Student: The target is a DUF1493 family protein from Chitinophaga, and the binder is a small designed protein.
Target sequence: MQVKAPIFQVFIWFNMKEEIFIDLLAFVYKQSRAFDIPITMETSIEGDLGITGDDGEDFIIQFSNRYSIDISNFYFTKYFHPEPSISSMPSEIKILTVGQLMKAIEAQRLDDNVING
Starting binder: DDDDDEELTDEEEFEVLRYLARLLVRIARQRGLPVERAFAPDDGRKFRRIMRNLRKLSAREFERILGSVPEGFSDEDKIRYIVAAVERLARRR

Here is the predicted structure of the unmutated complex.
Amino acid sequence: MQVKAPIFQVFIWFNMKEEIFIDLLAFVYKQSRAFDIPITMETSIEGDLGITGDDGEDFIIQFSNRYSIDISNFYFTKYFHPEPSISSMPSEIKILTVGQLMKAIEAQRLDDNVING
Amino acid sequence: DDDDDEELTDEEEFEVLRYLARLLVRIARQRGLPVERAFAPDDGRKFRRIMRNLRKLSAREFERILGSVPEGFSDEDKIRYIVAAVERLARRR
């Protein structure tokens, strides 16, 4: 007996990951307007694209809405500098990359465990 | 009936971005490169050239360009074709 259903399901899953990545690239380009640089799995949302403060919050909300991501345990101040006031505070902001957004889509949630696990 | 030449909507622009991203990912796969390195520096310049001129074209004009791309072209030749067609049409403005 040949069991074809698991092979077909694996093939569909693989193609879905590529289509999700293509869609995410388009989303990140649209939100950042950074058409003049390559965007890859290693691209950081704040560090490379300059998305910070309120724009960072909007980015995450739009990301959550588009991909149906649970962000209830996501703490923005760990990953995005707040809007700078009159003093710049050095902070050890954690890096959030496009590849980590892919992990969040696969997990259907964005939190420290998804990003760092 | 006079709105055939309206600018691309945000959703239409997103679809253009998705189409272009797909070509770049396919090129990376055809070359055996990791998908996460879909853009080479030269490909980024082509992408920027398309996007810079996109707002000078209507959705109808861009759809005509996409429909005219020869099926037999490699994905790389498709991108080059689209760049040239977009720039040629934008110059007539």
The structures here are computed models, and so are the judgments of binding drawn from them; no experiment has tested either. The first mutant has alanine in place of Arg48, on the binder's second helix. What does the arginine do there, and what does the change bring?

Tutor: In the starting model, Arg48 lies against the target's Asp36, but no salt bridge forms between them. The mutant comes out ahead in the prediction, so it becomes the parent. Ala48 still touches Asp36 and now also rests against the target's Phe35. A likely reason is size: a small side chain can sit close to that aromatic ring, while the arginine's charge was earning no salt bridge.

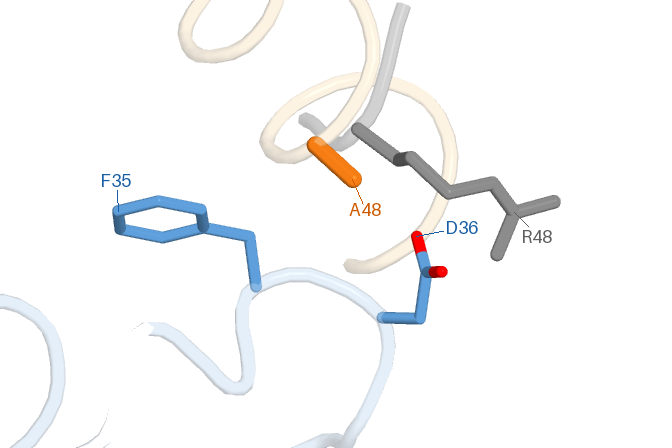
Alanine in place of Arg48 on the binder, with the old side chain in gray, the new one in orange, and the target's Phe35 and Asp36 in blue. Only one of the repeated predictions is pictured each time, with dashes for its possible hydrogen bonds; the description keeps to bonds found in a majority of the models.

Student: The next mutant carries three substitutions: tryptophan in place of Phe14 on the first helix, glutamine in place of Glu36 in a loop, and threonine in place of Phe47 on the second helix. What do the old residues touch?

Tutor: Binder Phe14 nestles among the target's Asp23, Ala26, Phe27 and Arg66. Glu36 lies against the target's Met41, and Phe47 covers the target's Tyr29 and Phe35. With all three replaced, the mutant falls far behind in the prediction, and the parent stays. The model no longer places the binder reliably, so there are no new contacts to read. Threonine is much smaller than phenylalanine and may leave Tyr29 and Phe35 poorly covered, but the three changes can't be told apart.

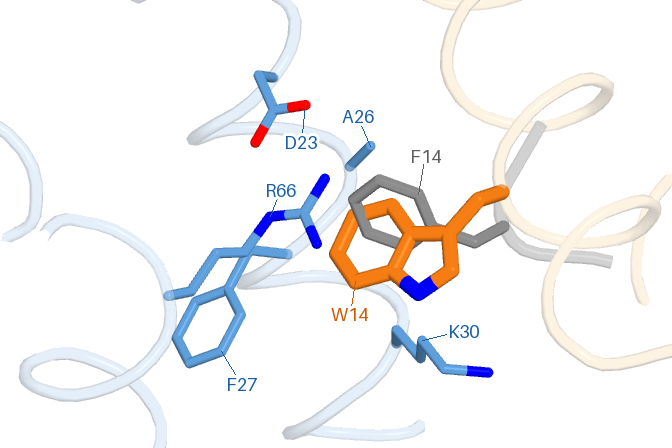
Tryptophan in place of the binder's Phe14, shown with the target's Asp23, Ala26, Phe27, Lys30 and Arg66.

Student: Now glutamate in place of Arg55, on the second helix. That arginine sits near the target's Arg33, positive beside positive. Does reversing the charge matter?

Tutor: Hardly at all: the mutant draws level with the parent in the prediction, and the parent is kept. Glu55 makes no lasting contact with the target, not even with Arg33. Opposite charges attract, but here no salt bridge forms, which probably explains why so little changes. Small new contacts appear elsewhere, from binder Ala21 to the target's Leu25 and from binder Val35 to the target's Glu18.

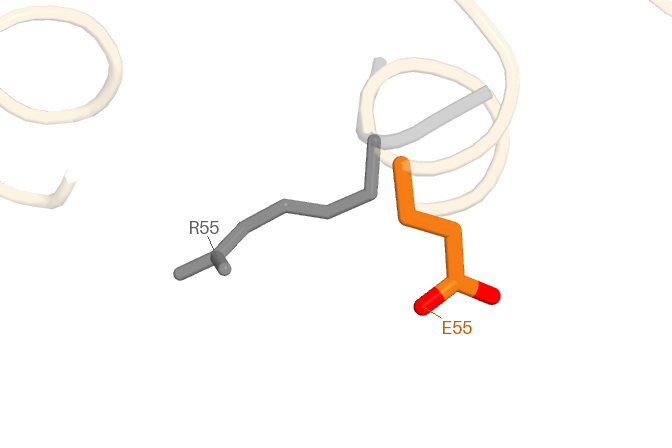
Glutamate in place of the binder's Arg55, with no target residue close enough to be drawn.

Student: Another triple mutant, all on the first helix: lysine in place of Arg18, glutamine in place of Arg26, and alanine in place of Gln30. Which of these positions meets the target?

Tutor: Only Arg18. It forms a salt bridge with the target's Asp23 and lies along it, though the target's Arg66, also positive, is close by. Arg26 and Gln30 have no lasting contact. Together the substitutions come out ahead in the prediction, and this mutant is the new parent. Lys18 keeps the salt bridge, which fits its unchanged positive charge, and it keeps the same neighbors too. Gln26 and Ala30 still touch nothing. The contacts therefore don't explain the gain, and none of the three can claim it alone.

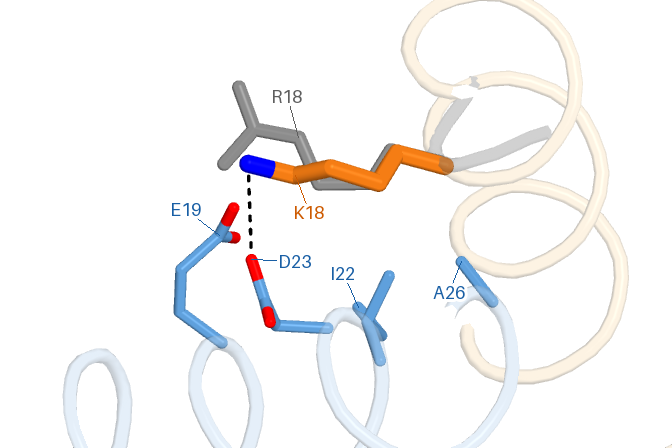
Lysine in place of the binder's Arg18, shown with the target's Glu19, Ile22, Asp23 and Ala26.

Student: Further along that helix, the next mutant has tyrosine in place of Val25. The valine touches the target's Glu18 and Ile22. Is there room for a ring?

Tutor: The mutant comes out behind in the prediction, so the parent stays. Tyr25 does reach the target: it keeps Glu18 and Ile22 and adds Phe21. More contact hasn't meant a better predicted binder. The larger side chain may simply fit less comfortably than compact valine, though the contacts alone don't show that.

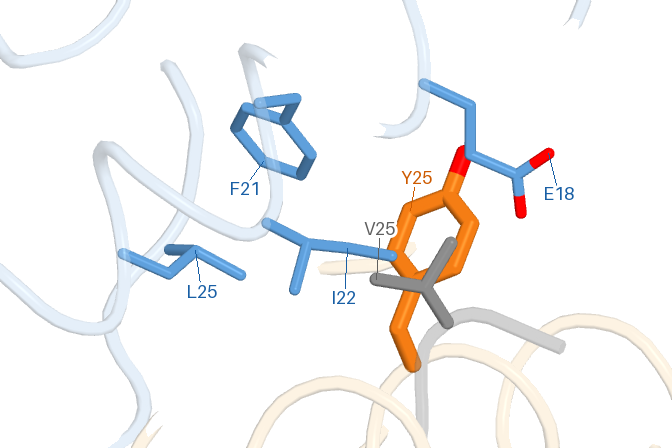
Tyrosine in place of the binder's Val25, shown with the target's Glu18, Phe21, Ile22 and Leu25.

Student: Position 14 again, this time alone: histidine in place of Phe14. In the parent, the phenylalanine lies against the target's Asp23, Ala26, Phe27, Lys30 and Arg66. Could a polar ring do as well among those charges?

Tutor: It comes out behind in the prediction, and Phe14 is retained. His14 gains hydrogen bonds to the target's Asp23, Lys30 and Arg66 and still touches Asp23, Ala26, Phe27 and Arg66. Elsewhere, binder Asp10 picks up a salt bridge with the target's Lys30, while binder Arg52 loses one with the target's Asp36. The likely reason is that histidine is smaller and more polar than phenylalanine, so it gives up greasy contact that the new hydrogen bonds don't repay.

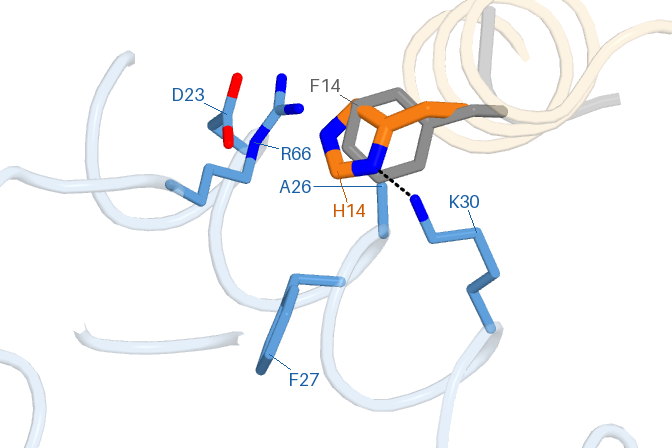
Histidine in place of the binder's Phe14, shown with the target's Asp23, Ala26, Phe27, Lys30 and Arg66.

Student: Next is leucine in place of Arg22, on the first helix. What is the arginine's job?

Tutor: It forms a salt bridge with the target's Glu19 and lies against the target's Ile22. The leucine mutant falls far behind in the prediction, and the parent stays. The binder settles in a different position, where Leu22 meets the target's Val10 and Phe14 instead, and binder Val25 loses its contact with Glu18. Leucine has no charge to offer Glu19, which may contribute, but the loss of that salt bridge and the move of the whole binder can't be separated.

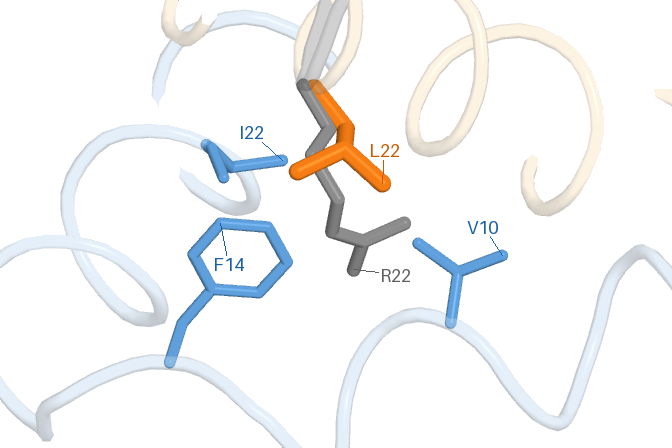
Leucine in place of the binder's Arg22, with the old binder laid onto the new pose and the target's Val10, Phe14 and Ile22 drawn.

Student: Then tryptophan in place of Leu17, one helical turn before position 21. The leucine touches the target's Ala26, Lys30 and Phe35. Would a larger greasy side chain cover more?

Tutor: It covers different ground, and the mutant lands far behind in the prediction. The parent is unchanged. Trp17 meets the target's Leu25, Ala26 and Tyr29, and the binder shifts. Binder Phe39 loses the target's Tyr29 and Pro38, and binder Phe47 loses Phe35. Two contacts appear, binder Val35 with Glu18 and a salt bridge from binder Glu36 to the target's Lys17. Tryptophan is probably too bulky for this spot, pushing neighboring contacts apart.

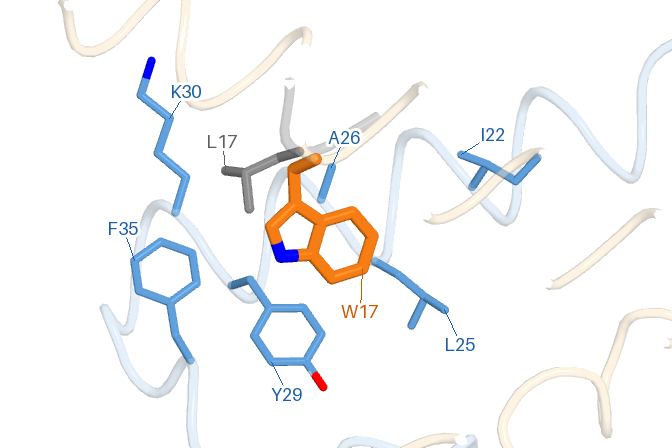
Tryptophan in place of the binder's Leu17, shown with the target's Ile22, Leu25, Ala26, Tyr29, Lys30 and Phe35.

Student: Position 17 returns in a triple mutant: isoleucine in place of Leu17, valine in place of Ala21, and leucine in place of Phe39. What do the last two touch beforehand?

Tutor: Ala21, on the first helix, only grazes the target's Ile22. Phe39, in the loop, lies against the target's Leu25, Tyr29 and Pro38. The combination comes out ahead in the prediction and becomes the parent. Ile17 keeps all of leucine's contacts. Val21 now reaches Ile22, Leu25 and Tyr29, while Leu39 keeps Tyr29 and Pro38 but gives up Leu25. The salt bridge from binder Arg52 to Asp36 is lost. Valine's extra greasy surface is a plausible help, but the three substitutions arrive together, so the credit is shared.

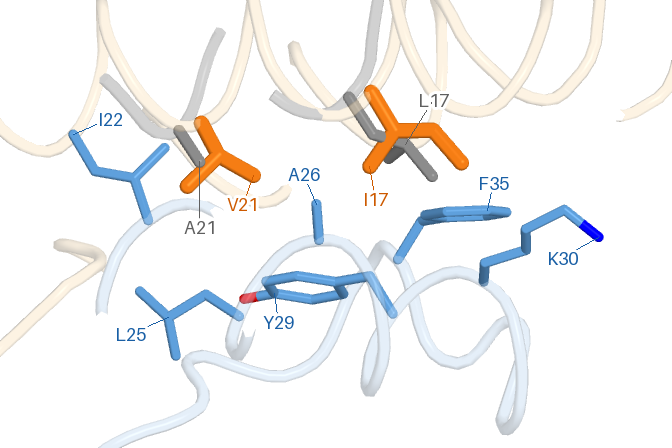
Isoleucine in place of Leu17 and valine in place of Ala21 on the binder, shown with the target's Ile22, Leu25, Ala26, Tyr29, Lys30 and Phe35.

Student: Now lysine in place of Phe14, glutamate in place of Ile17, and glycine in place of Ala38. The first two sit on the first helix and the third in the loop. How does this one fare?

Tutor: Before the change, Phe14 lies against Asp23, Ala26, Phe27, Lys30 and Arg66 of the target, Ile17 touches its Ala26, Lys30 and Phe35, and Ala38 has no lasting contact. The mutant drops far behind in the prediction, and the parent holds. The model can't settle on a trustworthy placement, so no new contacts can be described. Putting charge where two greasy side chains met the target is the likely trouble, though the trio doesn't show which change costs most.

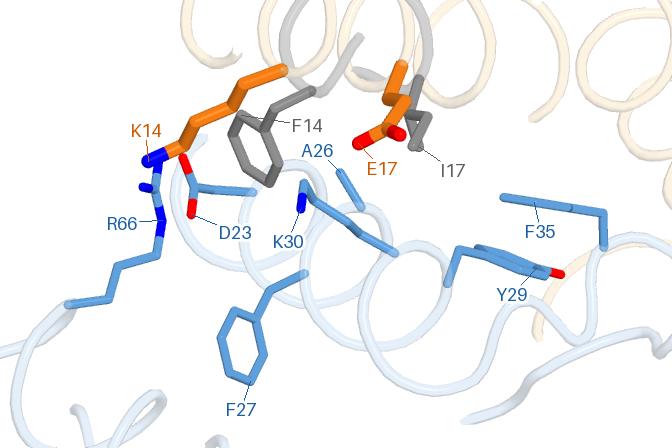
Lysine in place of Phe14 and glutamate in place of Ile17, laid onto the earlier design's pose, with the target's Asp23, Ala26, Phe27, Tyr29, Lys30, Phe35 and Arg66 drawn.

Student: Back to position 22, with tyrosine in place of Arg22. The arginine still holds its salt bridge with the target's Glu19 and touches Ile22. Does losing that charge sink this mutant as well?

Tutor: No, it comes out about even with the parent in the prediction, which isn't enough to replace it. The binder again moves. Tyr22 touches the target's Phe11, Ile12, Trp13 and Ile22, and its side chain hydrogen-bonds to the backbone of Ile12. Binder Glu15 meets the target's Phe8, binder Tyr19 meets Phe11, and binder Gln26 hydrogen-bonds to Glu18. So losing the salt bridge isn't ruinous by itself. Tyrosine, both aromatic and polar, seems to find compensation that leucine did not, but in a different pose.

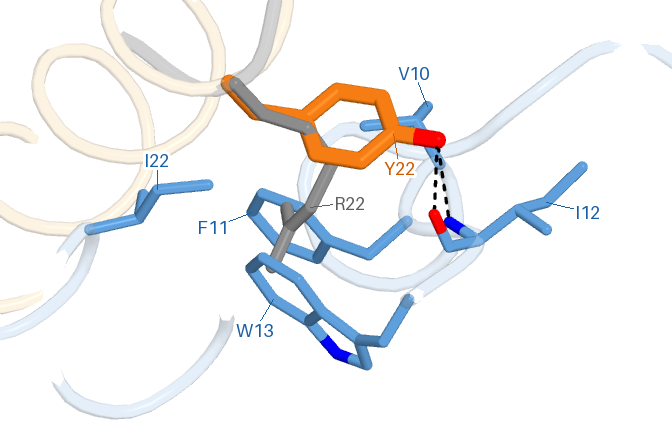
Tyrosine in place of the binder's Arg22, with the old binder laid onto the new pose and the target's Val10, Phe11, Ile12, Trp13 and Ile22 drawn.

Student: The next mutant has proline in place of Glu36, methionine in place of Leu39, and leucine in place of Met51. What is at stake in the loop and the second helix?

Tutor: Glu36 lies against the target's Met41, Leu39 against its Tyr29 and Pro38, and Met51, on the second helix, against its Phe35. The mutant trails far behind in the prediction, and the parent stays. Pro36 only skims Phe21, Ile39, Thr40 and Met41. Met39 keeps Pro38 but loses Tyr29, while Leu51 still covers Phe35. Proline's rigidity may disturb the loop, but the trio can't prove it.

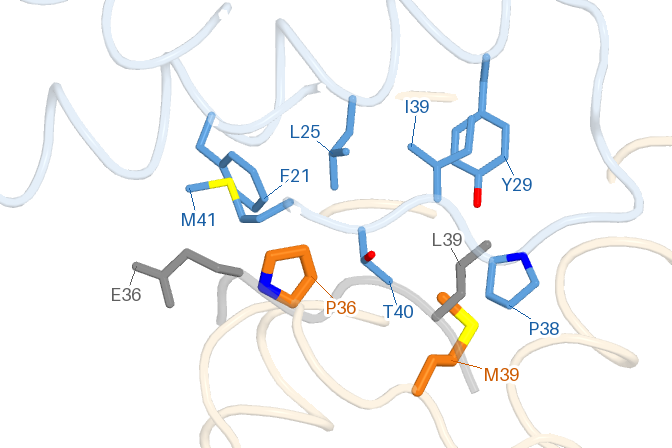
Methionine in place of Leu39 and proline in place of Glu36 on the binder, shown with the target's Phe21, Leu25, Tyr29, Pro38, Ile39, Thr40 and Met41.

Student: What about serine in place of Glu13, methionine in place of Phe14, and tyrosine in place of Arg29, all on the first helix?

Tutor: Glu13 has a salt bridge with the target's Arg33, and Arg29 has one with its Glu18. Phe14 is in its usual place against Asp23, Ala26, Phe27, Lys30 and Arg66. This mutant also ends far behind in the prediction, with no change of parent. Ser13 has no lasting contact, Met14 keeps only Ala26, Phe27 and Lys30, and Tyr29 just brushes the target's Phe14. Binder Gln26 gains a hydrogen bond to Glu18. Losing two charged pairs probably hurts, alongside the lost aromatic ring, but their shares are unknown.

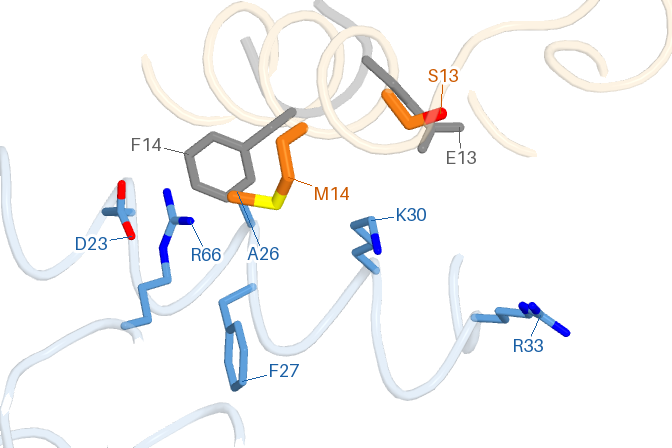
Methionine in place of Phe14 and serine in place of Glu13 on the binder, shown with the target's Asp23, Ala26, Phe27, Lys30, Arg33 and Arg66.

Student: Now a small change on the second helix: serine in place of Ala48, which touches the target's Phe35 and Asp36. Does a hydroxyl help beside the aspartate?

Tutor: There is no real difference in the prediction, and the parent keeps its alanine. Ser48 touches the same two residues and forms no hydrogen bond with the target. Since serine is nearly as small as alanine, it likely fits the space equally well.

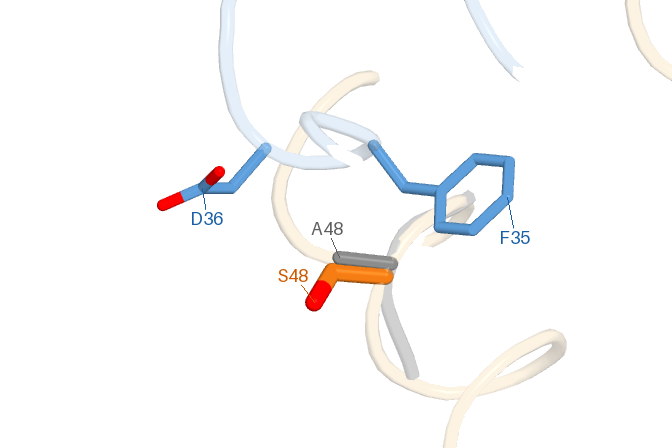
Serine in place of the binder's Ala48, shown with the target's Phe35 and Asp36.

Student: Next, alanine in place of Asp43, near the start of the second helix. It has no lasting contact with the target. Can it matter?

Tutor: In the prediction it does: the mutant comes out ahead and becomes the parent. Ala43 doesn't touch the target either. Nearby, the backbone of binder Glu36 now hydrogen-bonds to the backbone of the target's Met41, and binder Arg37 lies against the target's Glu42. On the other side of the ledger, binder Val35 loses Phe21, and Leu39 loses Tyr29 and Pro38. With contacts both gained and lost, the cause of the improvement stays unclear.

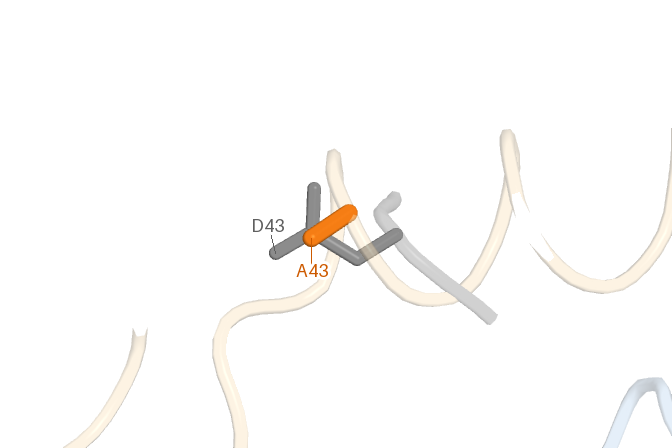
Alanine in place of the binder's Asp43, with no target residue close enough to be drawn.

Student: And phenylalanine in place of Asp10, serine in place of Lys18, and glutamate in place of Arg29, all on the first helix?

Tutor: Asp10 merely brushes the target's Lys30. Lys18 has salt bridges with the target's Glu19 and Asp23 and touches Asp23 and Ala26, with Arg66 nearby as a like charge. Arg29 has a salt bridge with Glu18. The mutant falls far behind in the prediction, so the parent stands. The model gives no dependable placement, hence no new contacts. The likely problem is charge: serine can't replace lysine's salt bridges, and glutamate would put a negative charge where Arg29 met Glu18. The effect of Phe10 can't be separated.

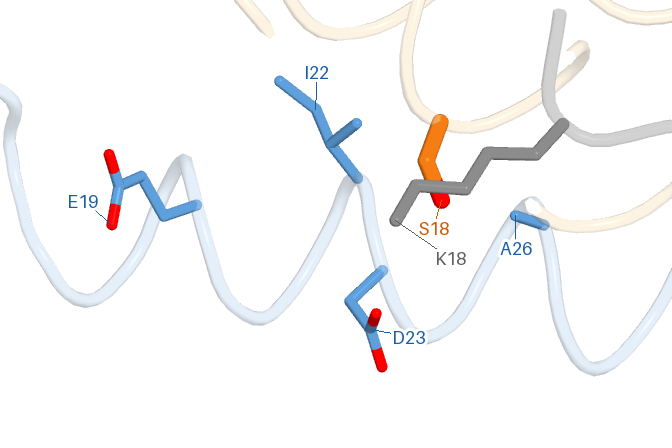
Serine in place of the binder's Lys18, shown with the target's Glu19, Ile22, Asp23 and Ala26.

Student: Which design is best overall, then?

Tutor: The mutant with alanine in place of Asp43, which also carries every substitution kept before it. It comes out far ahead of the starting design in the prediction, and the model places it with confidence.
Final binder: DDDDDEELTDEEEFEVIKYLVRLLVQIARARGLPVERALAPDAGRKFARIMRNLRKLSAREFERILGSVPEGFSDEDKIRYIVAAVERLARRR

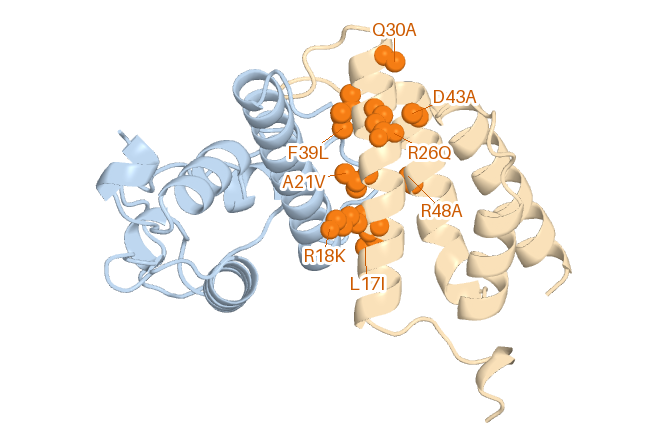
The whole final complex, with the target in pale blue, the binder in pale orange, and the side chains that differ from the start as orange spheres.

Student: What does this target want from a binder?

Tutor: The predictions favor a first helix that is greasy in some places and charged in others. At position 14, keep phenylalanine against Ala26 and Phe27: histidine alone does worse, and tryptophan, lysine and methionine all appear in mutants that fail, though never alone. Position 17 suits a mid-sized greasy side chain, leucine or isoleucine, and tryptophan there is far worse. Valine at 21 is compatible with the best design, and valine at 25 beats tyrosine.

Charge belongs around that greasy strip. A positive residue at 18 can pair with Asp23 and Glu19, and arginine at 29 with Glu18, while a negative one at 13 can pair with Arg33. Mutants lacking these pairs do badly, but always with other changes present. At 22, arginine pairs with Glu19; leucine is far worse, while tyrosine holds level by shifting the binder.

On the second helix, Phe47 and Met51 cover Phe35, with Phe47 also reaching Tyr29. Neither has been tested alone. Position 48 wants something small, alanine or serine. Position 55 tolerates either charge. In the loop, Glu36 and Arg37 meet Met41 and Glu42, and proline at 36 is a risk, though not an isolated one.

Above all, avoid oversized side chains at 17 and 25, and be wary of putting charge into the greasy strip. More contacts don't guarantee a better prediction, as Tyr25 shows, and a residue that never touches the target, like the one at 43, can still matter.